# A nanobody interface on a Streptomyces anti-sigma factor antagonist

The surface covered by this nanobody is largely helical, with some adjoining loop, and mixes nonpolar side chains with arginines. It belongs to an anti-sigma factor antagonist from Streptomyces. All structures and binding outcomes described here are computed, and none has been checked by experiment.

Target sequence: MTPPANPHARTRSSGRFTVVEVTGEIDLATADLLAEHLDAASRRETPDVLVDLRRVEFFDCSGLRALCRAEERARRGGGRLRLVVEGRAVRRLLVAARLTDRFPPLAEIPGEEPEFEE

Starting nanobody: QVQLQESGGGLVQPGGSLRLSCAASGRTDSTATAGWFRQAPGKGREFVASIIEISDHTDYTDSVKGRFTISRDNAKNTMYLQMNNLKPEDTATYYCARSSSLSGILKPEDYDHWGQGTQVTVSS

Computed backbone of the complex, before any changes:
């Protein structure tokens, strides 16, 4: 079941992938809005989830906690959860939290053309 | 608010073992790092061990590596320090602490909340 989009998260399909697009600021006050979409995406049978963080404006430990819980659910269901990351802020957070082995970042969604041209 | 309470300290002979517990109550959802510090008489608080709650990554000061193990039970909001092969130089008051930060976790000023301490004495 795909939750309706909210100010911080929307879920779409991309081939076999479930893509959760994340925007805005993810912190203690907003992380539940992201978690709603991550919960739904990770509970599918053999989930293959991509969390797209390329447009996120701020992301902290509360967001990481939501990602970790969803990744564990996906793995227990025989699937996986990976991150799509641009820029250094999320990468630095993953390094500081010692999560880079668990979440090796992808630069783009596999099999898609980039969505934005400047 | 987070309130921390240590237990498990005591008097032990060299080579012995103790397990310290740190029970947390109140709001704990802002904690990123938890740790143990110790303070011998006449000295400052020194870092002993830490755990990043999200990843369970642990760090230890060199003098306790291989002898001490930090762990936690998320369901009980409790952190532990298993101390094996205790030596007289491990004698100190042990404090548990929690921080909302992932970085700069080796100094006492990087921690936001502290317990009251539990005494560990290793004496022949």

Numbering runs sequentially along each chain and follows no antibody scheme. In the starting model, binder D29 and T31 in CDR1 make backbone hydrogen bonds to target R65. In CDR2, I52 rests on target A97 and I54 on target L64 and L99. Binder S55 hydrogen-bonds to the backbone of target A97 and touches L99, while binder H57 lies against target R98 and hydrogen-bonds to it. From CDR3, L102 meets target C61, A96 and A97.

Every substitution is made in the binder. Each mutant is built on, and compared with, the working design, meaning the best design so far.

## The binding loops around target C61, R65 and A96

The first mutant changes T to V at position 33 and S to F at position 103, and the predicted outcome for binding is an improvement. Position 33 has no stable target contact before or after. The serine at 103 has none either, but phenylalanine lies against target R92, L93 and A96, and binder E53 gains a salt bridge to target R65. An aromatic ring covering nonpolar helical surface is the likely benefit, although this pair does not separate the two effects. Both substitutions enter the working design.

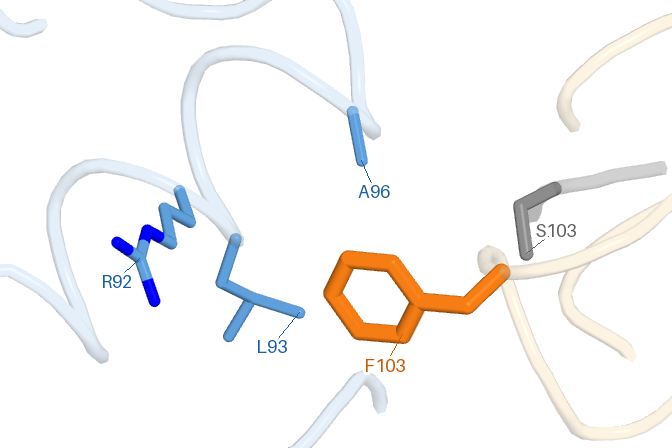
S to F at position 103 beside target R92, L93 and A96, with the old side chain gray, the new one orange and the target's residues blue. Each close-up shows one of several predicted models, with close polar atoms joined by dashes; a bond that most other predictions lack is treated as absent in the text.

Relative to the working design, S to L at position 100 is predicted to disfavor complex formation. Neither residue holds a contact with the target, yet binder E53 loses its salt bridge and binder F103 leaves target L93. The effect is presumably indirect, perhaps through the shape of CDR3, and the serine stays.

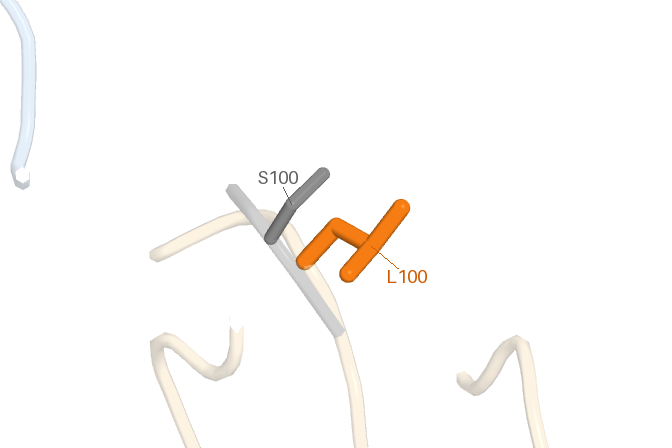
S to L at position 100, with no target residue close enough to be drawn.

A binder carrying A to M at position 32 and H to E at position 57 falls far short of the working design in predicted binding. The model cannot place it reliably, so its contacts are unknown. The original A32 only grazes target C61, whereas H57 both packs against and hydrogen-bonds to target R98. Glutamate might seem a natural partner for arginine, but it lacks histidine's flat ring. Either substitution could be responsible, and neither is kept.

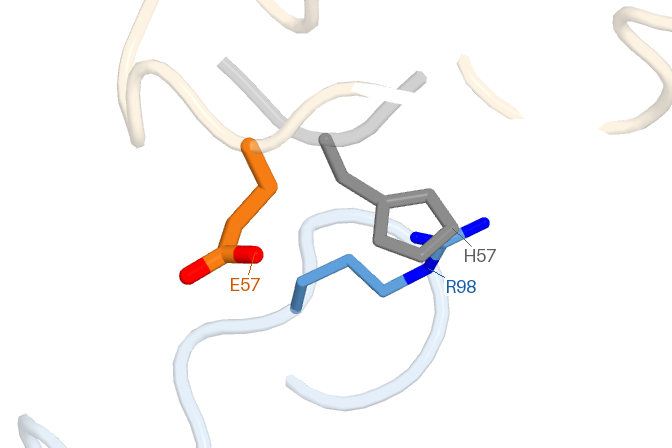
H to E at position 57, near target R98.

With L to I at position 102, the binder is expected to bind about as before. Isoleucine retains the leucine's contacts with target C61, A96 and A97 and also reaches L93. The isomers have the same size and nonpolar character, and the extra contact brings no evident advantage, so the working design keeps leucine.

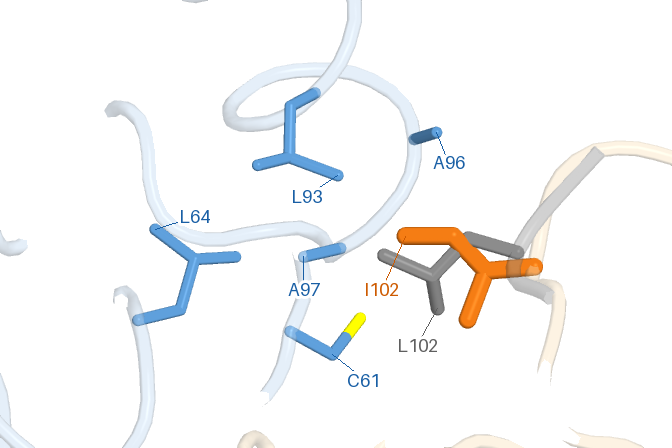
L to I at position 102, among target C61, L64, L93, A96 and A97.

Predicted binding is impaired in the mutant with E to S at position 53 and L to A at position 102. The salt bridge to target R65 becomes a hydrogen bond, and the alanine touches only target A96, giving up C61 and A97. Binder R27 and I52 gain contacts with target L28 and R98, respectively, but these apparently do not compensate. An underfilled site at 102 is a plausible cause, though the lost charge pair may contribute. The mutant is set aside.

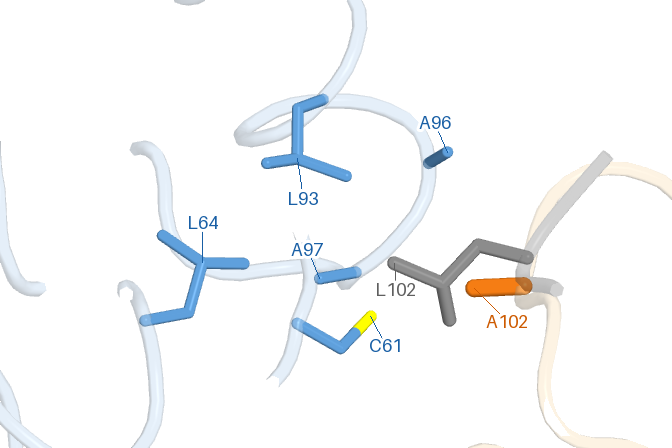
L to A at position 102, with target C61, L64, L93, A96 and A97.

S to E at position 30 with A to R at position 32 amounts to a roughly neutral change in predicted binding. Position 30 loses its faint contact with target R65. The new arginine packs against target C61 but brings its positive charge close to that of target R65. Binder I52 gains contact with target R98, while binder D29 and T31 lose their backbone hydrogen bonds. Gains and losses may cancel, and the working design is unchanged.

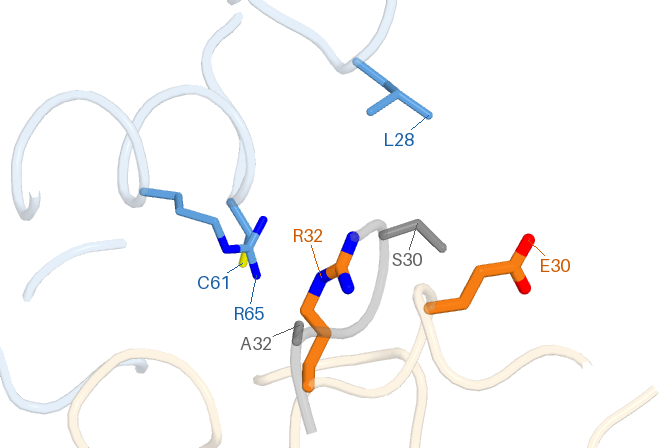
A to R at position 32 and S to E at position 30, near target L28, C61 and R65.

## CDR2 and CDR3 along target R92 to L99

The next mutant changes D to S at position 29 and S to Y at position 55, and the predicted outcome is a steep decline. No dependable complex emerges. Binder D29 bonds to target R65 through backbone, which a serine could in principle still do. Binder S55, however, sits close against target A97 and L99, where a tyrosine ring may not fit. This makes position 55 the likelier culprit, and both substitutions are dropped.

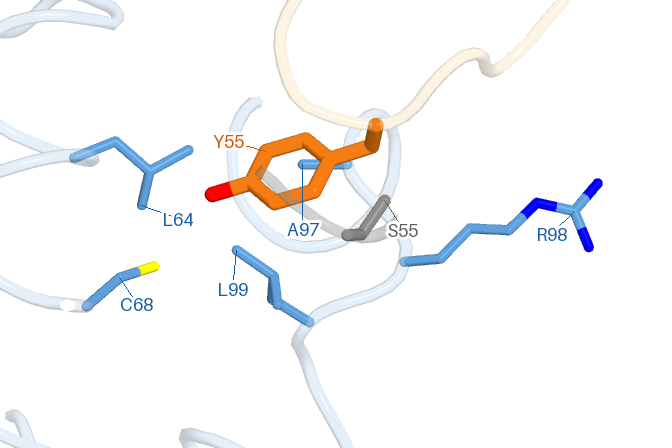
S to Y at position 55, with target L64, C68, A97, R98 and L99.

I to G at position 52 appears in the model to strongly disfavor complex formation. The binder no longer settles into a convincing position. Glycine removes the side chain that rests on target A97 and makes the backbone more flexible, so isoleucine may both cover the target and support CDR2. It is retained.

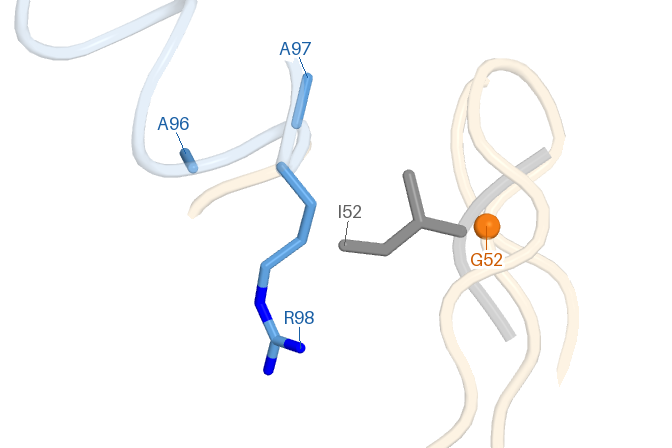
I to G at position 52, beside target A96, A97 and R98.

Carrying I to V at position 52 and S to E at position 55, the binder greatly underperforms the working design in predicted binding. Its placement is uncertain. Valine only slightly shortens the side chain facing target A97, whereas glutamate puts length and charge where serine meets that residue's backbone. The pair is discarded without showing whether valine alone is tolerated.

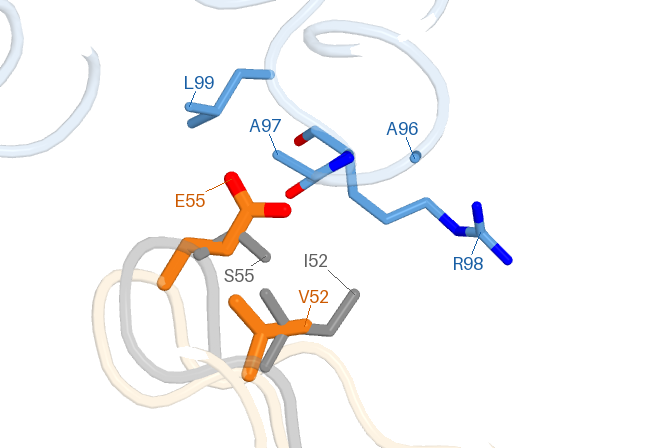
S to E at position 55 and I to V at position 52, laid onto the earlier design's pose beside target A96, A97, R98 and L99.

With L to W at position 102, the binder is expected to bind far more loosely. The model finds no trustworthy arrangement. Leucine fits among target C61, A96 and A97, and the broad, rigid indole probably exceeds that space, so it is not adopted.

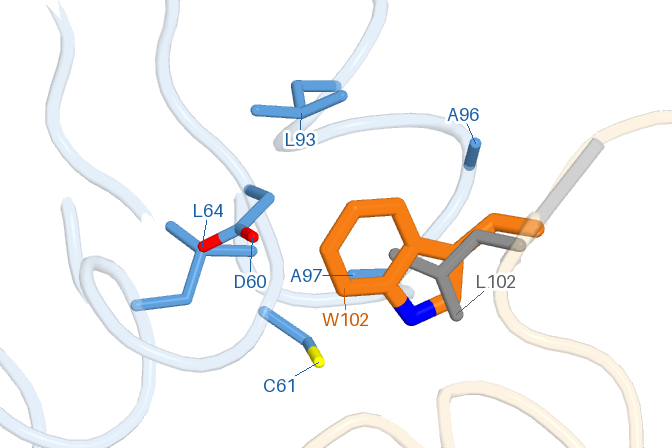
L to W at position 102, among target D60, C61, L64, L93, A96 and A97.

Predicted binding is severely impaired by R to W at position 27 together with I to D at position 52. Again the complex is poorly defined. Binder R27 makes only glancing contact with target L28, while the aspartate would set a charge against the methyl group of target A97. Loss of the nonpolar side chain at 52 is the more plausible cause, consistent with the glycine mutant. Neither substitution goes forward.

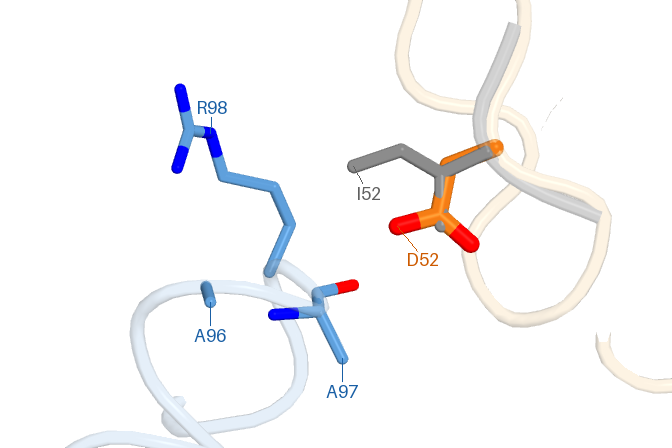
I to D at position 52, laid onto the earlier design's pose near target A96, A97 and R98.

S to L at position 55 with F to L at position 103 represents a large downgrade in predicted binding. No reliable placement is found. Leucine at 55 has no hydroxyl to offer the backbone of target A97, and at 103 it presents less surface to target R92, L93 and A96. Two contact sites change at once, so the loss cannot be apportioned, and the mutant is abandoned.

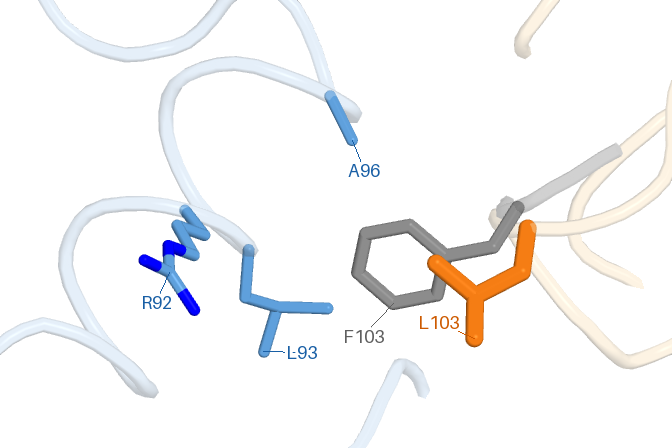
F to L at position 103, laid onto the earlier design's pose beside target R92, L93 and A96.

Another mutant changes D to Q at position 29 and I to W at position 52, and the predicted outcome is a decline. Glutamine preserves the backbone hydrogen bond to target R65. Tryptophan packs against target A97 and R98 and hydrogen-bonds to the backbone of A96, while binder I54 gains target C61. However, binder H57 loses its hydrogen bond to target R98, and binder F103 slips off target R92 and L93. The large ring seems to gain local contacts at its neighbors' expense, and the pair is not kept.

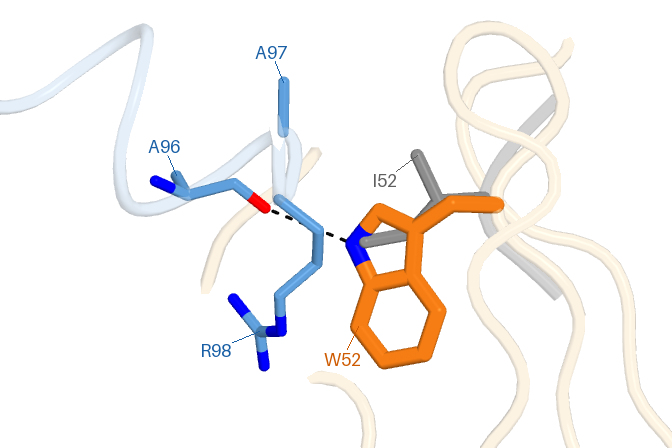
I to W at position 52, beside target A96, A97 and R98.

Relative to the working design, F to G at position 103 with I to T at position 105 is predicted to disfavor the complex. Position 105 has no lasting target contact in either form. Glycine gives up the ring's packing on target R92, L93 and A96, which most simply explains the result. The working design stands.

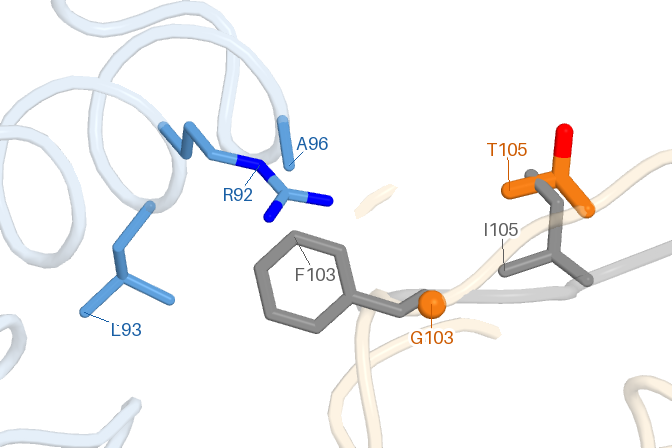
F to G at position 103 and I to T at position 105, with target R92, L93 and A96.

## The loops around target C61 and A97

A binder carrying A to W at position 32 and E to L at position 53 outperforms the working design in predicted binding. Where alanine scarcely reaches target C61, tryptophan spreads across C61, S62 and R65, and binder I54 also gains target C61. Leucine at 53 makes no stable contact, so the salt bridge disappears. Binder T31 loses its backbone hydrogen bond, and binder F103 loses target R92.

An indole can lie along an arginine without the repulsion expected of the earlier R32, and this packing probably outweighs the losses, although tryptophan is not tested alone. Both substitutions join the working design.

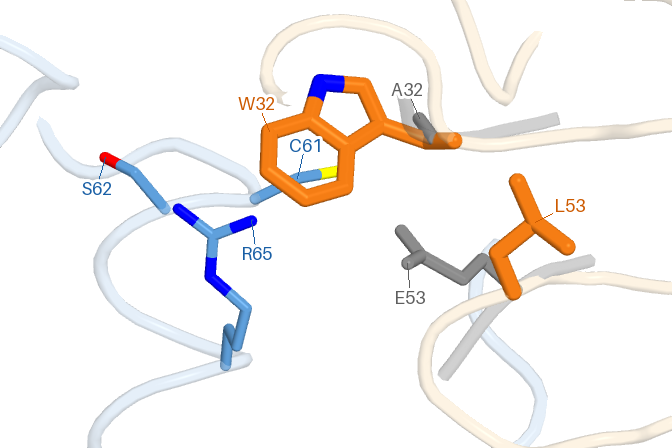
A to W at position 32 and E to L at position 53, with target C61, S62 and R65.

With S to E at position 55 as its only substitution, the binder is expected to bind much more loosely. It cannot be placed with confidence. Glutamate is therefore sufficient for a large predicted loss in this background, despite the nearby target R98. Together with the tyrosine and leucine mutants, this suggests a tight site suited to a small hydrogen-bonding residue. Serine remains.

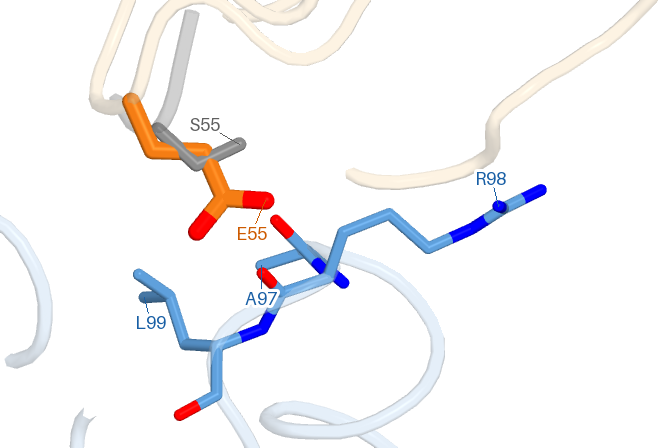
S to E at position 55, laid onto the earlier design's pose near target A97, R98 and L99.

Predicted binding is improved by L to V at position 102. Valine keeps the contacts with target C61, A96 and A97, and neighboring binder F103 regains target R92. The shorter side chain may let CDR3 seat better while still filling space that alanine leaves empty. Valine is carried into the working design.

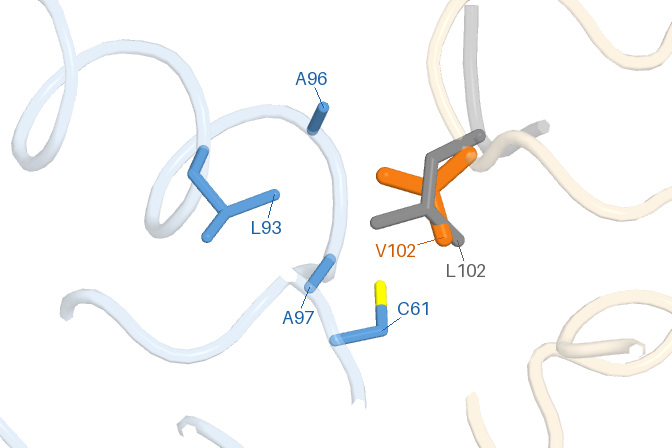
L to V at position 102, among target C61, L93, A96 and A97.

F to L at position 103, made alone, is a downgrade in predicted binding. Phenylalanine covers target R92, L93 and A96, whereas leucine merely brushes A96. Nonpolar character alone appears insufficient without the ring's reach and flat face, and phenylalanine is retained.

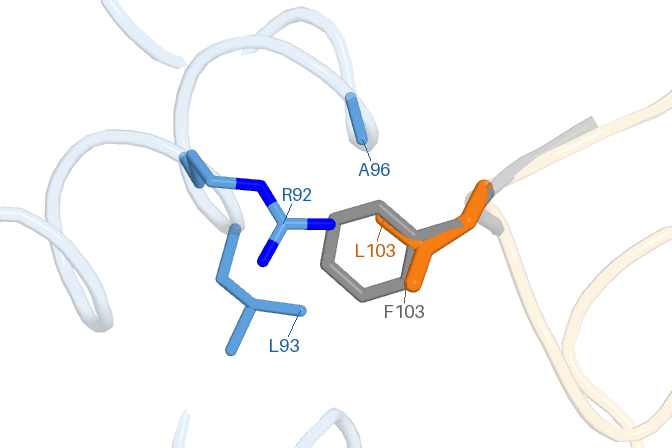
F to L at position 103, beside target R92, L93 and A96.

## The interface as a whole

The best design overall carries W32, V33, L53, V102 and F103 in place of the starting residues. Its interface is modelled with confidence, and its predicted binding is far better than that of the starting nanobody.

Final nanobody: QVQLQESGGGLVQPGGSLRLSCAASGRTDSTWVAGWFRQAPGKGREFVASIILISDHTDYTDSVKGRFTISRDNAKNTMYLQMNNLKPEDTATYYCARSSSVFGILKPEDYDHWGQGTQVTVSS

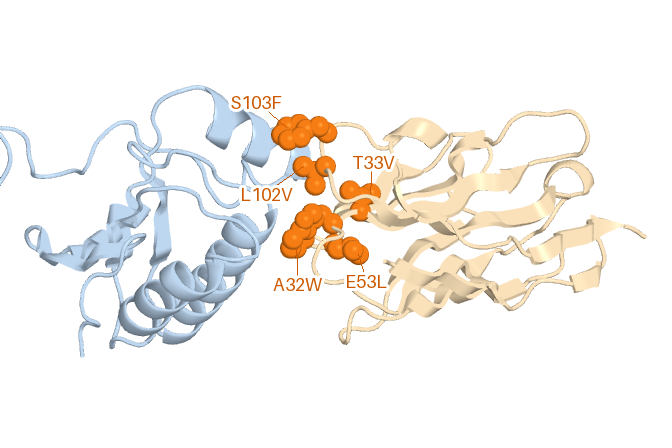
The whole final complex, with the target pale blue, the binder pale orange and the side chains that differ from the start as orange spheres.

The predictions favor nonpolar side chains sized to each part of the helical surface. Aromatic rings suit binder position 32, over target C61, S62 and R65, and position 103, over target R92, L93 and A96. Position 102 does best with compact valine against target C61, A96 and A97. Isoleucine serves at binder position 52, on target A97, and at the unvaried position 54, on target C61, L64, R65 and A97.

At the loop edge, the models favor keeping the small binder S55 hydrogen-bonded to the backbone of target A97. Target R98 is held by binder H57 and by a salt bridge from binder D59, though neither is tested alone. The salt bridge from position 53 to target R65 appears dispensable when tryptophan occupies position 32.

The predictions argue against larger or charged residues at 55, glycine or aspartate at 52, tryptophan at 102, smaller side chains at 103 and leucine at 100. Tryptophan at 52, alanine at 102 and glutamate at 57 also warrant caution, although each appears only in a paired mutant. The target's arginines do not make added negative charge a dependable gain, and the models more consistently reward a close fit in shape.